# Side-chain replacements in a minibinder for an LprI-like domain

The target is the lysozyme inhibitor LprI-like N-terminal domain-containing protein of Croceicoccus marinus.

Target sequence: MATQAGPCADAVTQTDLNLCSMKEYEAADAELNAAWRDLRDVAKQRGMSDSLLKAQRAWIAFRDAHCETVAARYAGGSIVPLIANRCMTELTEARSAQLRELAHTN

Starting binder: FSEDTDFDGMSAEEIIAYFQRALAEDAPITADQLSRALAVIIRRLADNPGSASFYRRRLFHLYMIAIRAYQRGDVSESDMRDFMEAMERAYSQ

This is the structural model for those sequences.
Amino acid sequence: MATQAGPCADAVTQTDLNLCSMKEYEAADAELNAAWRDLRDVAKQRGMSDSLLKAQRAWIAFRDAHCETVAARYAGGSIVPLIANRCMTELTEARSAQLRELAHTN
Amino acid sequence: FSEDTDFDGMSAEEIIAYFQRALAEDAPITADQLSRALAVIIRRLADNPGSASFYRRRLFHLYMIAIRAYQRGDVSESDMRDFMEAMERAYSQ
């Protein structure tokens, strides 16, 4: 019930929920990529490109391992696309906020 | 990279590495390749319940690869729907 607007607003079947949540992740990933591009430019100006890249690689590894774990907890269905998509979206949105904050602080 | 790659002859780790390399080299990934790879890993999960966590991890990685293929236009929304339905059926058994 967290999403009131966007791709999942009208989804009622499991098939629709899987697909719409995939699109929600795609949108979150696109915003992350935009936030990354902006921060990468700032990090270059501040001489922090290496540490930023290391942090992002670690975060990607964390995201994948965490969401694998979350998906594995859901019953006899170890991987459920909906659960994976929502986990990935939540982490990706949080990371985008972090990257945007870093880009705005001087 | 070949359309007729024999995933049945590869370990699950080799299958994932194959697709990761295709993504890194911007080589095309087809819906047929993903479907065949998915079927291989699903069958191995069913045949090897003592190794379930290992194969479930590979299914998650394959799903992430499928998402990347979709994002770059290699596979359609309909292909992804079919992929996700196959994954769900495998876990409902």

Every structure and effect here is computed, by comparing predicted interfaces, and none is measured.

## The binder's third and fourth helices

Problem 1. Each round alters the parent, the best binder so far. Its Met87, in helix 4, has no steady target contact. Does M87L favour or disfavour binding?

Solution. It is predicted to do neither. Leu87 only grazes target Pro81, probably too lightly to matter. The starting binder remains the parent.

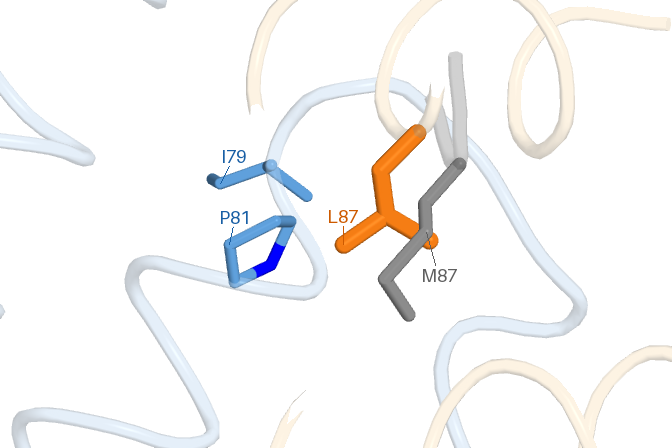
M87L near target Ile79 and Pro81, with the old side chain gray, the new one orange and target residues blue. The close-ups each come from a single predicted structure, whose polar contacts are dashed; only those that persist from model to model count as bonds in the text.

Problem 2. In helix 3, Arg56 lacks steady contacts, Arg57 forms a salt bridge with target Glu68, and Phe60 packs against target Cys67, Glu68 and Ala84. Met84, in helix 4, touches target Asn18, Leu19 and Pro81. What is the combined effect of R56H, R57N, F60K and M84L?

Solution. Strongly negative, by prediction. His56 reaches target Ala75 and Gly76, and Leu84 keeps methionine's partners. Asn57 loses the salt bridge, while Lys60 forms its own with target Glu68 but leaves Cys67 and Ala84. Losing the aromatic packing may contribute, though no replacement is isolated.

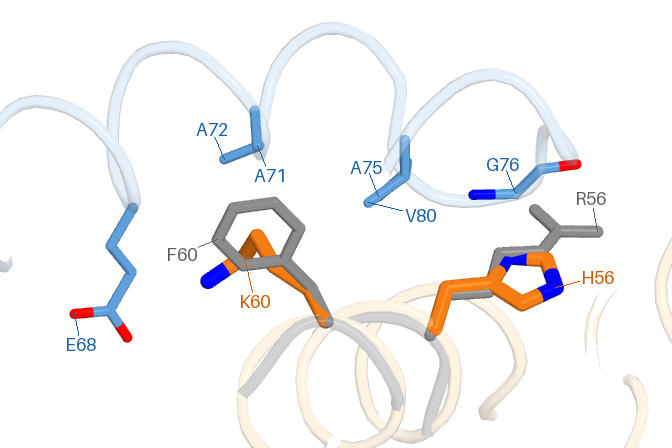
F60K and R56H near target Glu68, Ala71, Ala75 and Gly76, with the old binder laid onto the new pose.

Problem 3. Binder Met64 rests on target Met88, and binder Glu88 hydrogen-bonds to target Asn18 and touches Pro81. Should the M64R, E88R variant bind worse than the parent?

Solution. Yes, it is expected to bind worse. Arg64 pairs with target Asp64 but approaches the like charge of target Arg63. Arg88 merely brushes target Gln14 and Asn18. Either the repulsion or the lost hydrogen bond could be responsible.

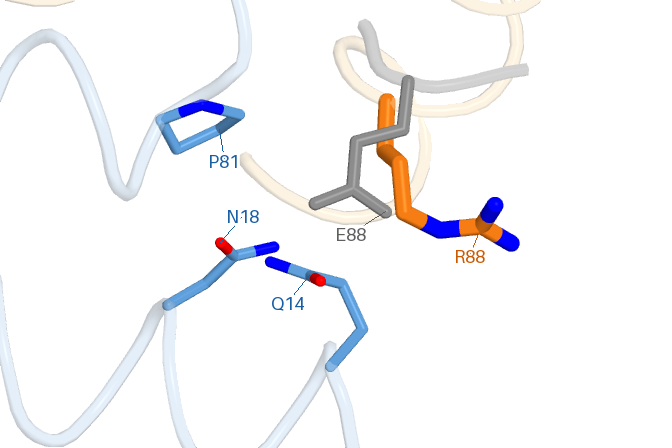
E88R beside target Gln14, Asn18 and Pro81.

Problem 4. Binder Tyr63 lies against target Pro81, Ala84 and Asn85, hydrogen-bonding to the last. In which direction does Y63H push binding?

Solution. Upward, in the prediction, and this becomes the parent. His63 keeps the Pro81 contact and the Asn85 bond. Elsewhere, binder His61 bonds to target Glu68, Tyr70 reaches target Glu26, and Glu88 reaches target Thr15. The smaller ring may let these neighbours settle.

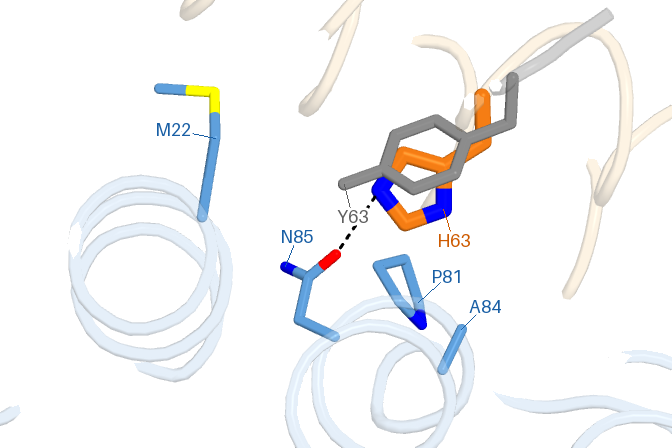
Y63H beside target Pro81, Ala84 and Asn85.

## The acidic patch, the loop and the helical face

Problem 5. Binder Ser53 has no steady contact, and Tyr70 touches target Met22 and Glu26. Gln71 skims target Glu26 and Asp29, and Ser92 skims the target loop at Gly77 and Ser78. Is the S53A, Y70H, Q71K, S92E variant worth pursuing?

Solution. Yes, it is predicted to bind better, and all four replacements pass into the parent. His70 hydrogen-bonds to target Glu26, Lys71 forms a salt bridge with Asp29, and Glu92 lies along the loop, bonding to Ser78. Ala53 stays uninvolved. Hydrogen-bond donors plausibly suit the acidic patch, but the credit cannot be divided.

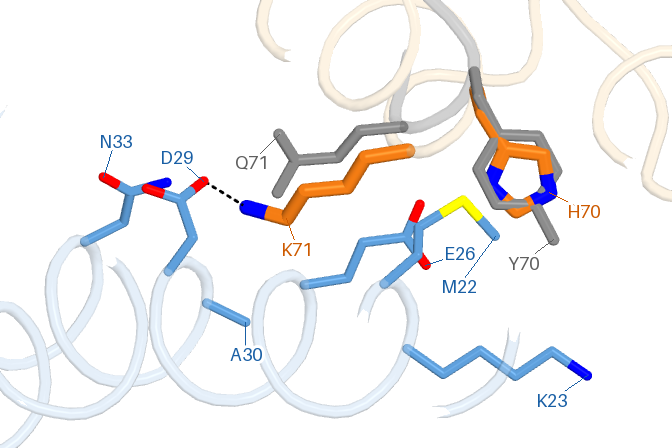
Q71K and Y70H facing target Met22, Glu26, Asp29 and Ala30.

Problem 6. Binder Phe60 covers target Cys67, Glu68 and Ala84. Glu85 grazes target Thr15, Glu88 bonds to target Thr15 and Asn18, and Glu92 to target Ser78. Are F60I, E85D, E88L and E92D together deleterious?

Solution. Yes, severely so in the model. Ile60 moves off target Cys67 and Ala84, Leu88 cannot make glutamate's hydrogen bonds, and the shorter Asp92 hardly reaches Ser78. Binder Arg57 also loses its salt bridge. These losses apparently outweigh Asp85's new bond to target Thr15.

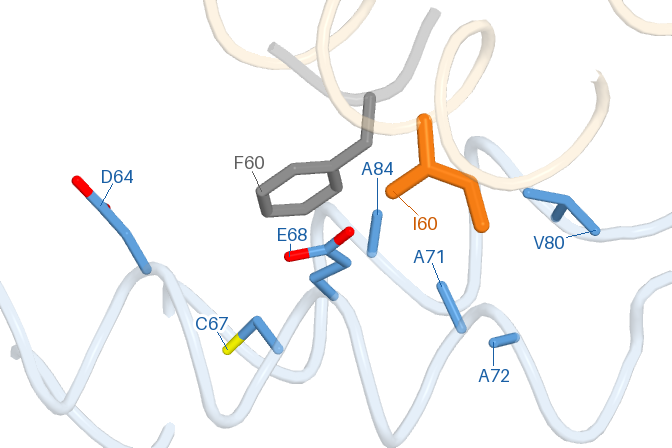
F60I among target Cys67, Glu68, Ala71, Val80 and Ala84.

Problem 7. Binder Ile67 sits against target Met22, Tyr25 and Glu26, while Glu92 holds the target loop. Do I67V and E92Y favour or disfavour binding?

Solution. They disfavour predicted binding. Val67 retains target Met22 and Tyr25 but misses Glu26, and Tyr92 finds no steady partner. Losing the loop contact is a plausible cost, although this pair cannot establish it.

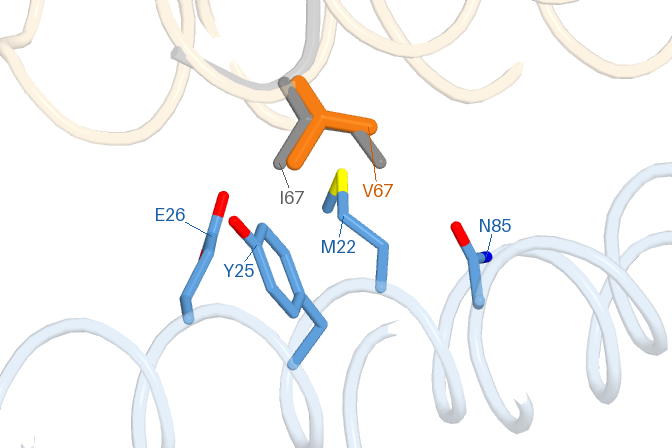
I67V beside target Met22, Tyr25 and Glu26.

Problem 8. Binder Phe60 spans target Cys67, Glu68 and Ala84, and His63 touches target Pro81 and bonds to Asn85. What is the effect of F60N with H63I?

Solution. The computed effect is strongly negative, and the binder shifts on the target. Asn60 touches only target Val80. Ile63 meets Val80 and Pro81 but cannot bond to Asn85. The two rings may help fix the binder's position.

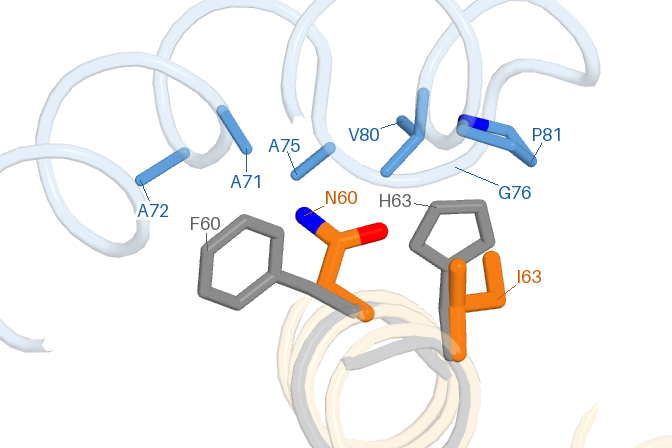
F60N and H63I near target Ala71, Val80 and Pro81, with the old binder laid onto the new pose.

Problem 9. Binder Phe60 contacts target Cys67, Glu68 and Ala84, and Glu92 bonds to target Ser78. Should the F60Y, E92K variant bind worse than the parent?

Solution. Yes, it is predicted to bind far worse. Tyr60 keeps target Glu68 and Ala84 but trades Cys67 for Ala71, and Lys92 scarcely meets Ser78. The added hydroxyl may fit poorly, the weakened loop contact may matter, or both.

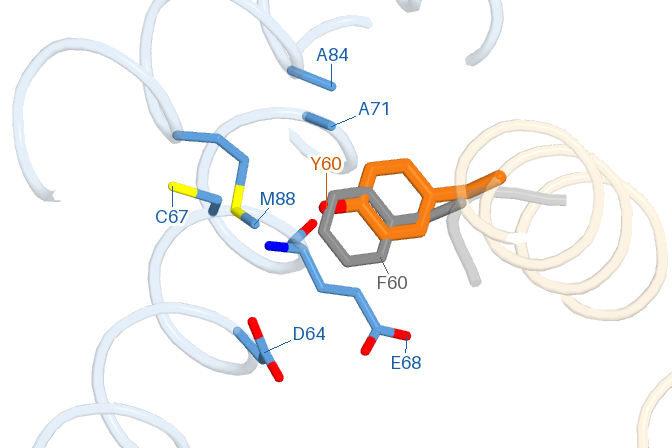
F60Y among target Cys67, Glu68, Ala71 and Ala84.

Problem 10. Binder Met84 nestles against target Asn18, Leu19 and Pro81. Which way does M84S push binding?

Solution. Predicted binding moves downward. Ser84 only brushes target Asn18 and Leu19 and loses Pro81. This lone replacement suggests that the site needs more nonpolar bulk than serine offers.

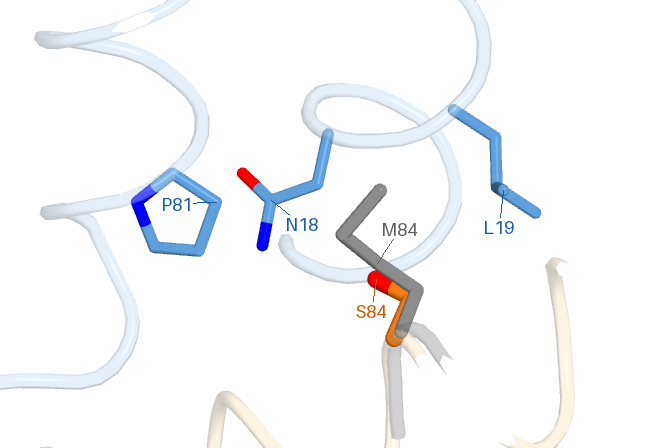
M84S beside target Asn18, Leu19 and Pro81.

Problem 11. Binder Phe60 and His63 together contact target Cys67, Glu68, Pro81, Ala84 and Asn85. Is the F60S, H63I variant worth pursuing?

Solution. No, it is expected to bind far worse. The model cannot place the binder reliably, so no new contacts can be assigned. As in round 8, removing both rings may take away an anchor.

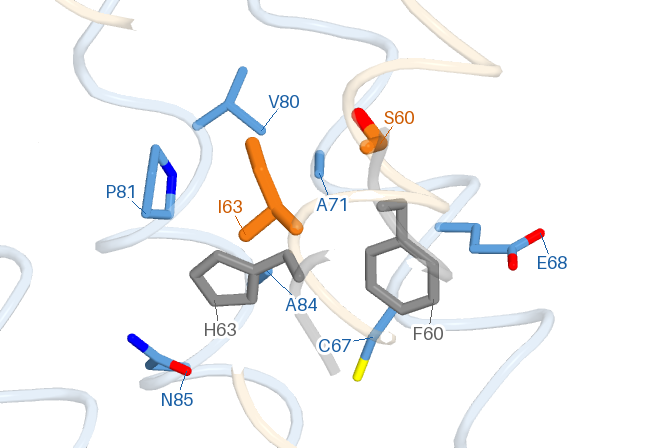
F60S and H63I with target Cys67, Glu68, Pro81, Ala84 and Asn85.

## The rim and the neighbouring helical contacts

Problem 12. In the parent, still from round 5, Arg56 bonds to the backbone of target Ala75, and Ile67 touches target Met22, Tyr25 and Glu26. Is R56Q with I67V deleterious?

Solution. No, the pair is predicted to be neutral, and the parent stays. Gln56 has no steady contact, while Val67 keeps all of isoleucine's partners. The backbone bond seems dispensable, and valine's tolerance here points toward E92Y as the cost in round 7.

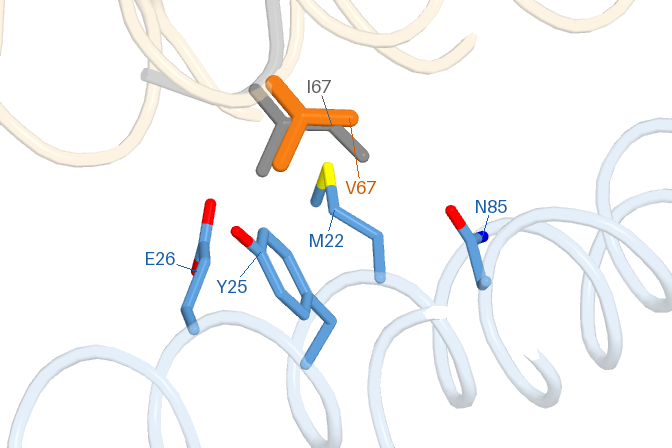
I67V against target Met22, Tyr25 and Glu26.

Problem 13. Binder Arg56 bonds to target Ala75. Glu88 bonds to target Thr15 and Asn18 and packs against Thr15 and Ser78. Do R56Q and E88N favour or disfavour binding?

Solution. The model has them disfavouring it. Gln56 skims target Ala75 and Gly76. Asn88 preserves both hydrogen bonds but no longer packs against Thr15, and binder Met84 leaves target Pro81. Since round 12 tolerates R56Q, E88N is the likelier cause, perhaps through lost reach or charge.

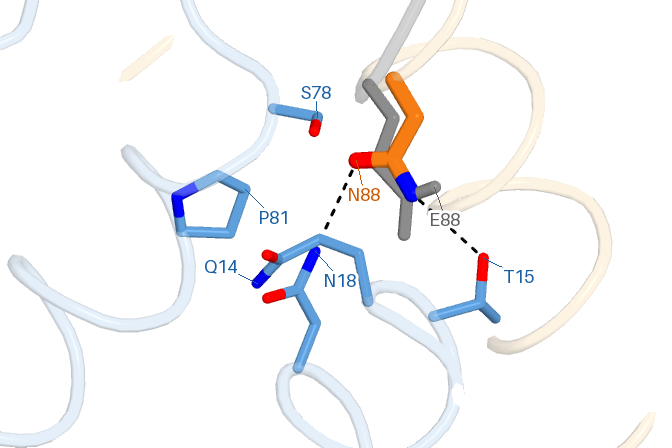
E88N beside target Thr15, Asn18 and Ser78.

Problem 14. Binder His61 hydrogen-bonds to target Glu68, and Met87 has no steady partner. What is the effect of H61Y with M87L?

Solution. Positive, by prediction, and both enter the parent. Tyr61 keeps the bond and also packs against target Glu68. Leu87 rests on target Pro81, while Glu92 loses its bond to target Ser78. M87L alone is neutral in round 1, which hints at Tyr61 as the source, but that parent differs.

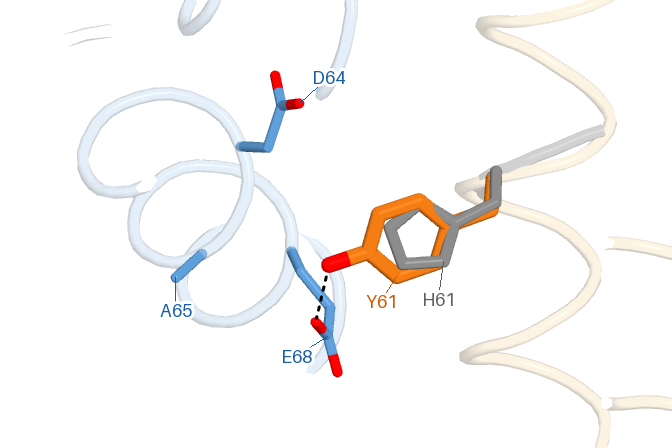
H61Y near target Asp64, Ala65 and Glu68.

Problem 15. Binder His63 bonds to target Asn85, and Ile67 touches target Met22, Tyr25 and Glu26. His70 bonds to target Glu26, and Lys71 pairs with target Asp29. Should the H63Y, I67L, H70Y, K71Q variant bind worse than the parent?

Solution. Yes, predicted binding is far worse. Tyr63 and Tyr70 keep their hydrogen bonds, and Gln71 swaps the salt bridge for a hydrogen bond. Leu67 loses target Glu26, and binder Glu88 loses its bond to target Asn18. Leucine's different branching may disturb the fit, but these contacts do not fully explain so large a drop.

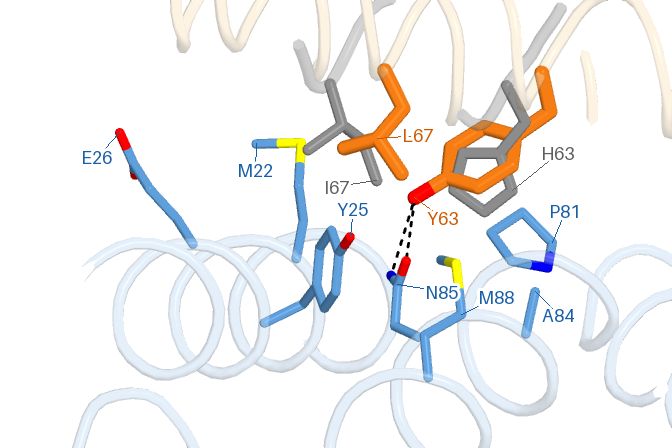
I67L and H63Y near target Met22, Tyr25, Glu26, Pro81 and Asn85.

Problem 16. Binder His63 meets target Pro81 and Asn85, and Lys71 lies over target Glu26, Asp29 and Ala30. In which direction do H63Y and K71Q alone push binding?

Solution. Nowhere: predicted binding stays about level, and the parent is kept. Tyr63 bonds to target Asn85, and Gln71 to Asp29 and the Glu26 backbone. Binder Arg68 gains a salt bridge with target Asp29, perhaps compensating for the lysine, though it also nears target Arg63. The drop in round 15 therefore seems to require I67L, H70Y or both.

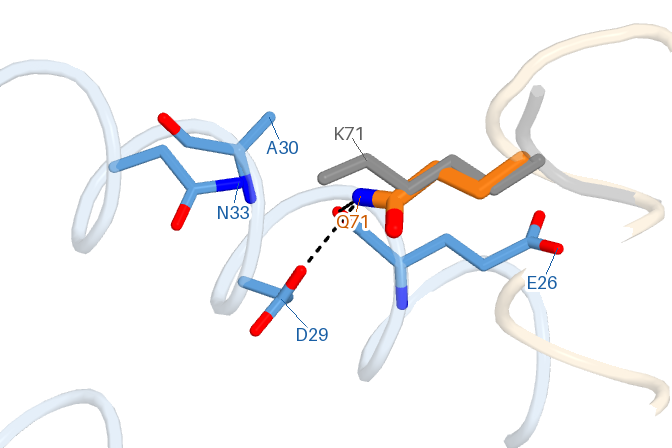
K71Q facing target Glu26, Asp29 and Ala30.

## The whole interface

The best design comes from round 14 and carries S53A, H61Y, Y63H, Y70H, Q71K, M87L and S92E. It is predicted to bind far better than the starting binder, with a confidently modelled interface.

Final binder: FSEDTDFDGMSAEEIIAYFQRALAEDAPITADQLSRALAVIIRRLADNPGSAAFYRRRLFYLHMIAIRAHKRGDVSESDMRDFMEALERAYEQ

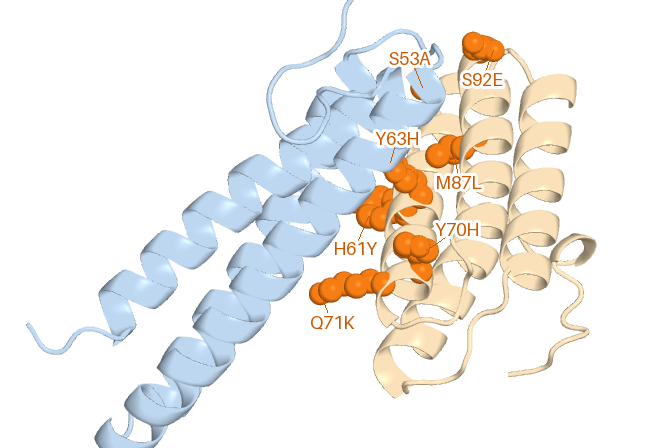
The final complex, with the target pale blue, the binder pale orange and side chains that differ from the start as orange spheres.

On binder helix 3, the predictions favour phenylalanine at 60, against target Cys67, Glu68 and Ala84. Every variant replacing it fares far worse, although each carries other replacements too. They also favour Arg57 and Tyr61 at target Glu68, and a hydrogen-bonding ring at 63 for target Asn85. Methionine suits 64, and isoleucine suits 67, where valine appears tolerable. His70 and Lys71 complement target Glu26 and Asp29, though glutamine can serve at 71 alongside Tyr63.

On helix 4, they favour nonpolar bulk at 84, with Leu87 joining it on target Pro81. Glutamate is preferred at 88, for target Thr15 and Asn18, and at 92, beside Tyr91 on the target loop.

The predictions argue against removing the rings at 60 and 63 together and against shrinking Met84 to serine. With less certainty, they discourage replacing Glu88 or Glu92, placing arginine at 64 near target Arg63, and combining Leu67 with Tyr70.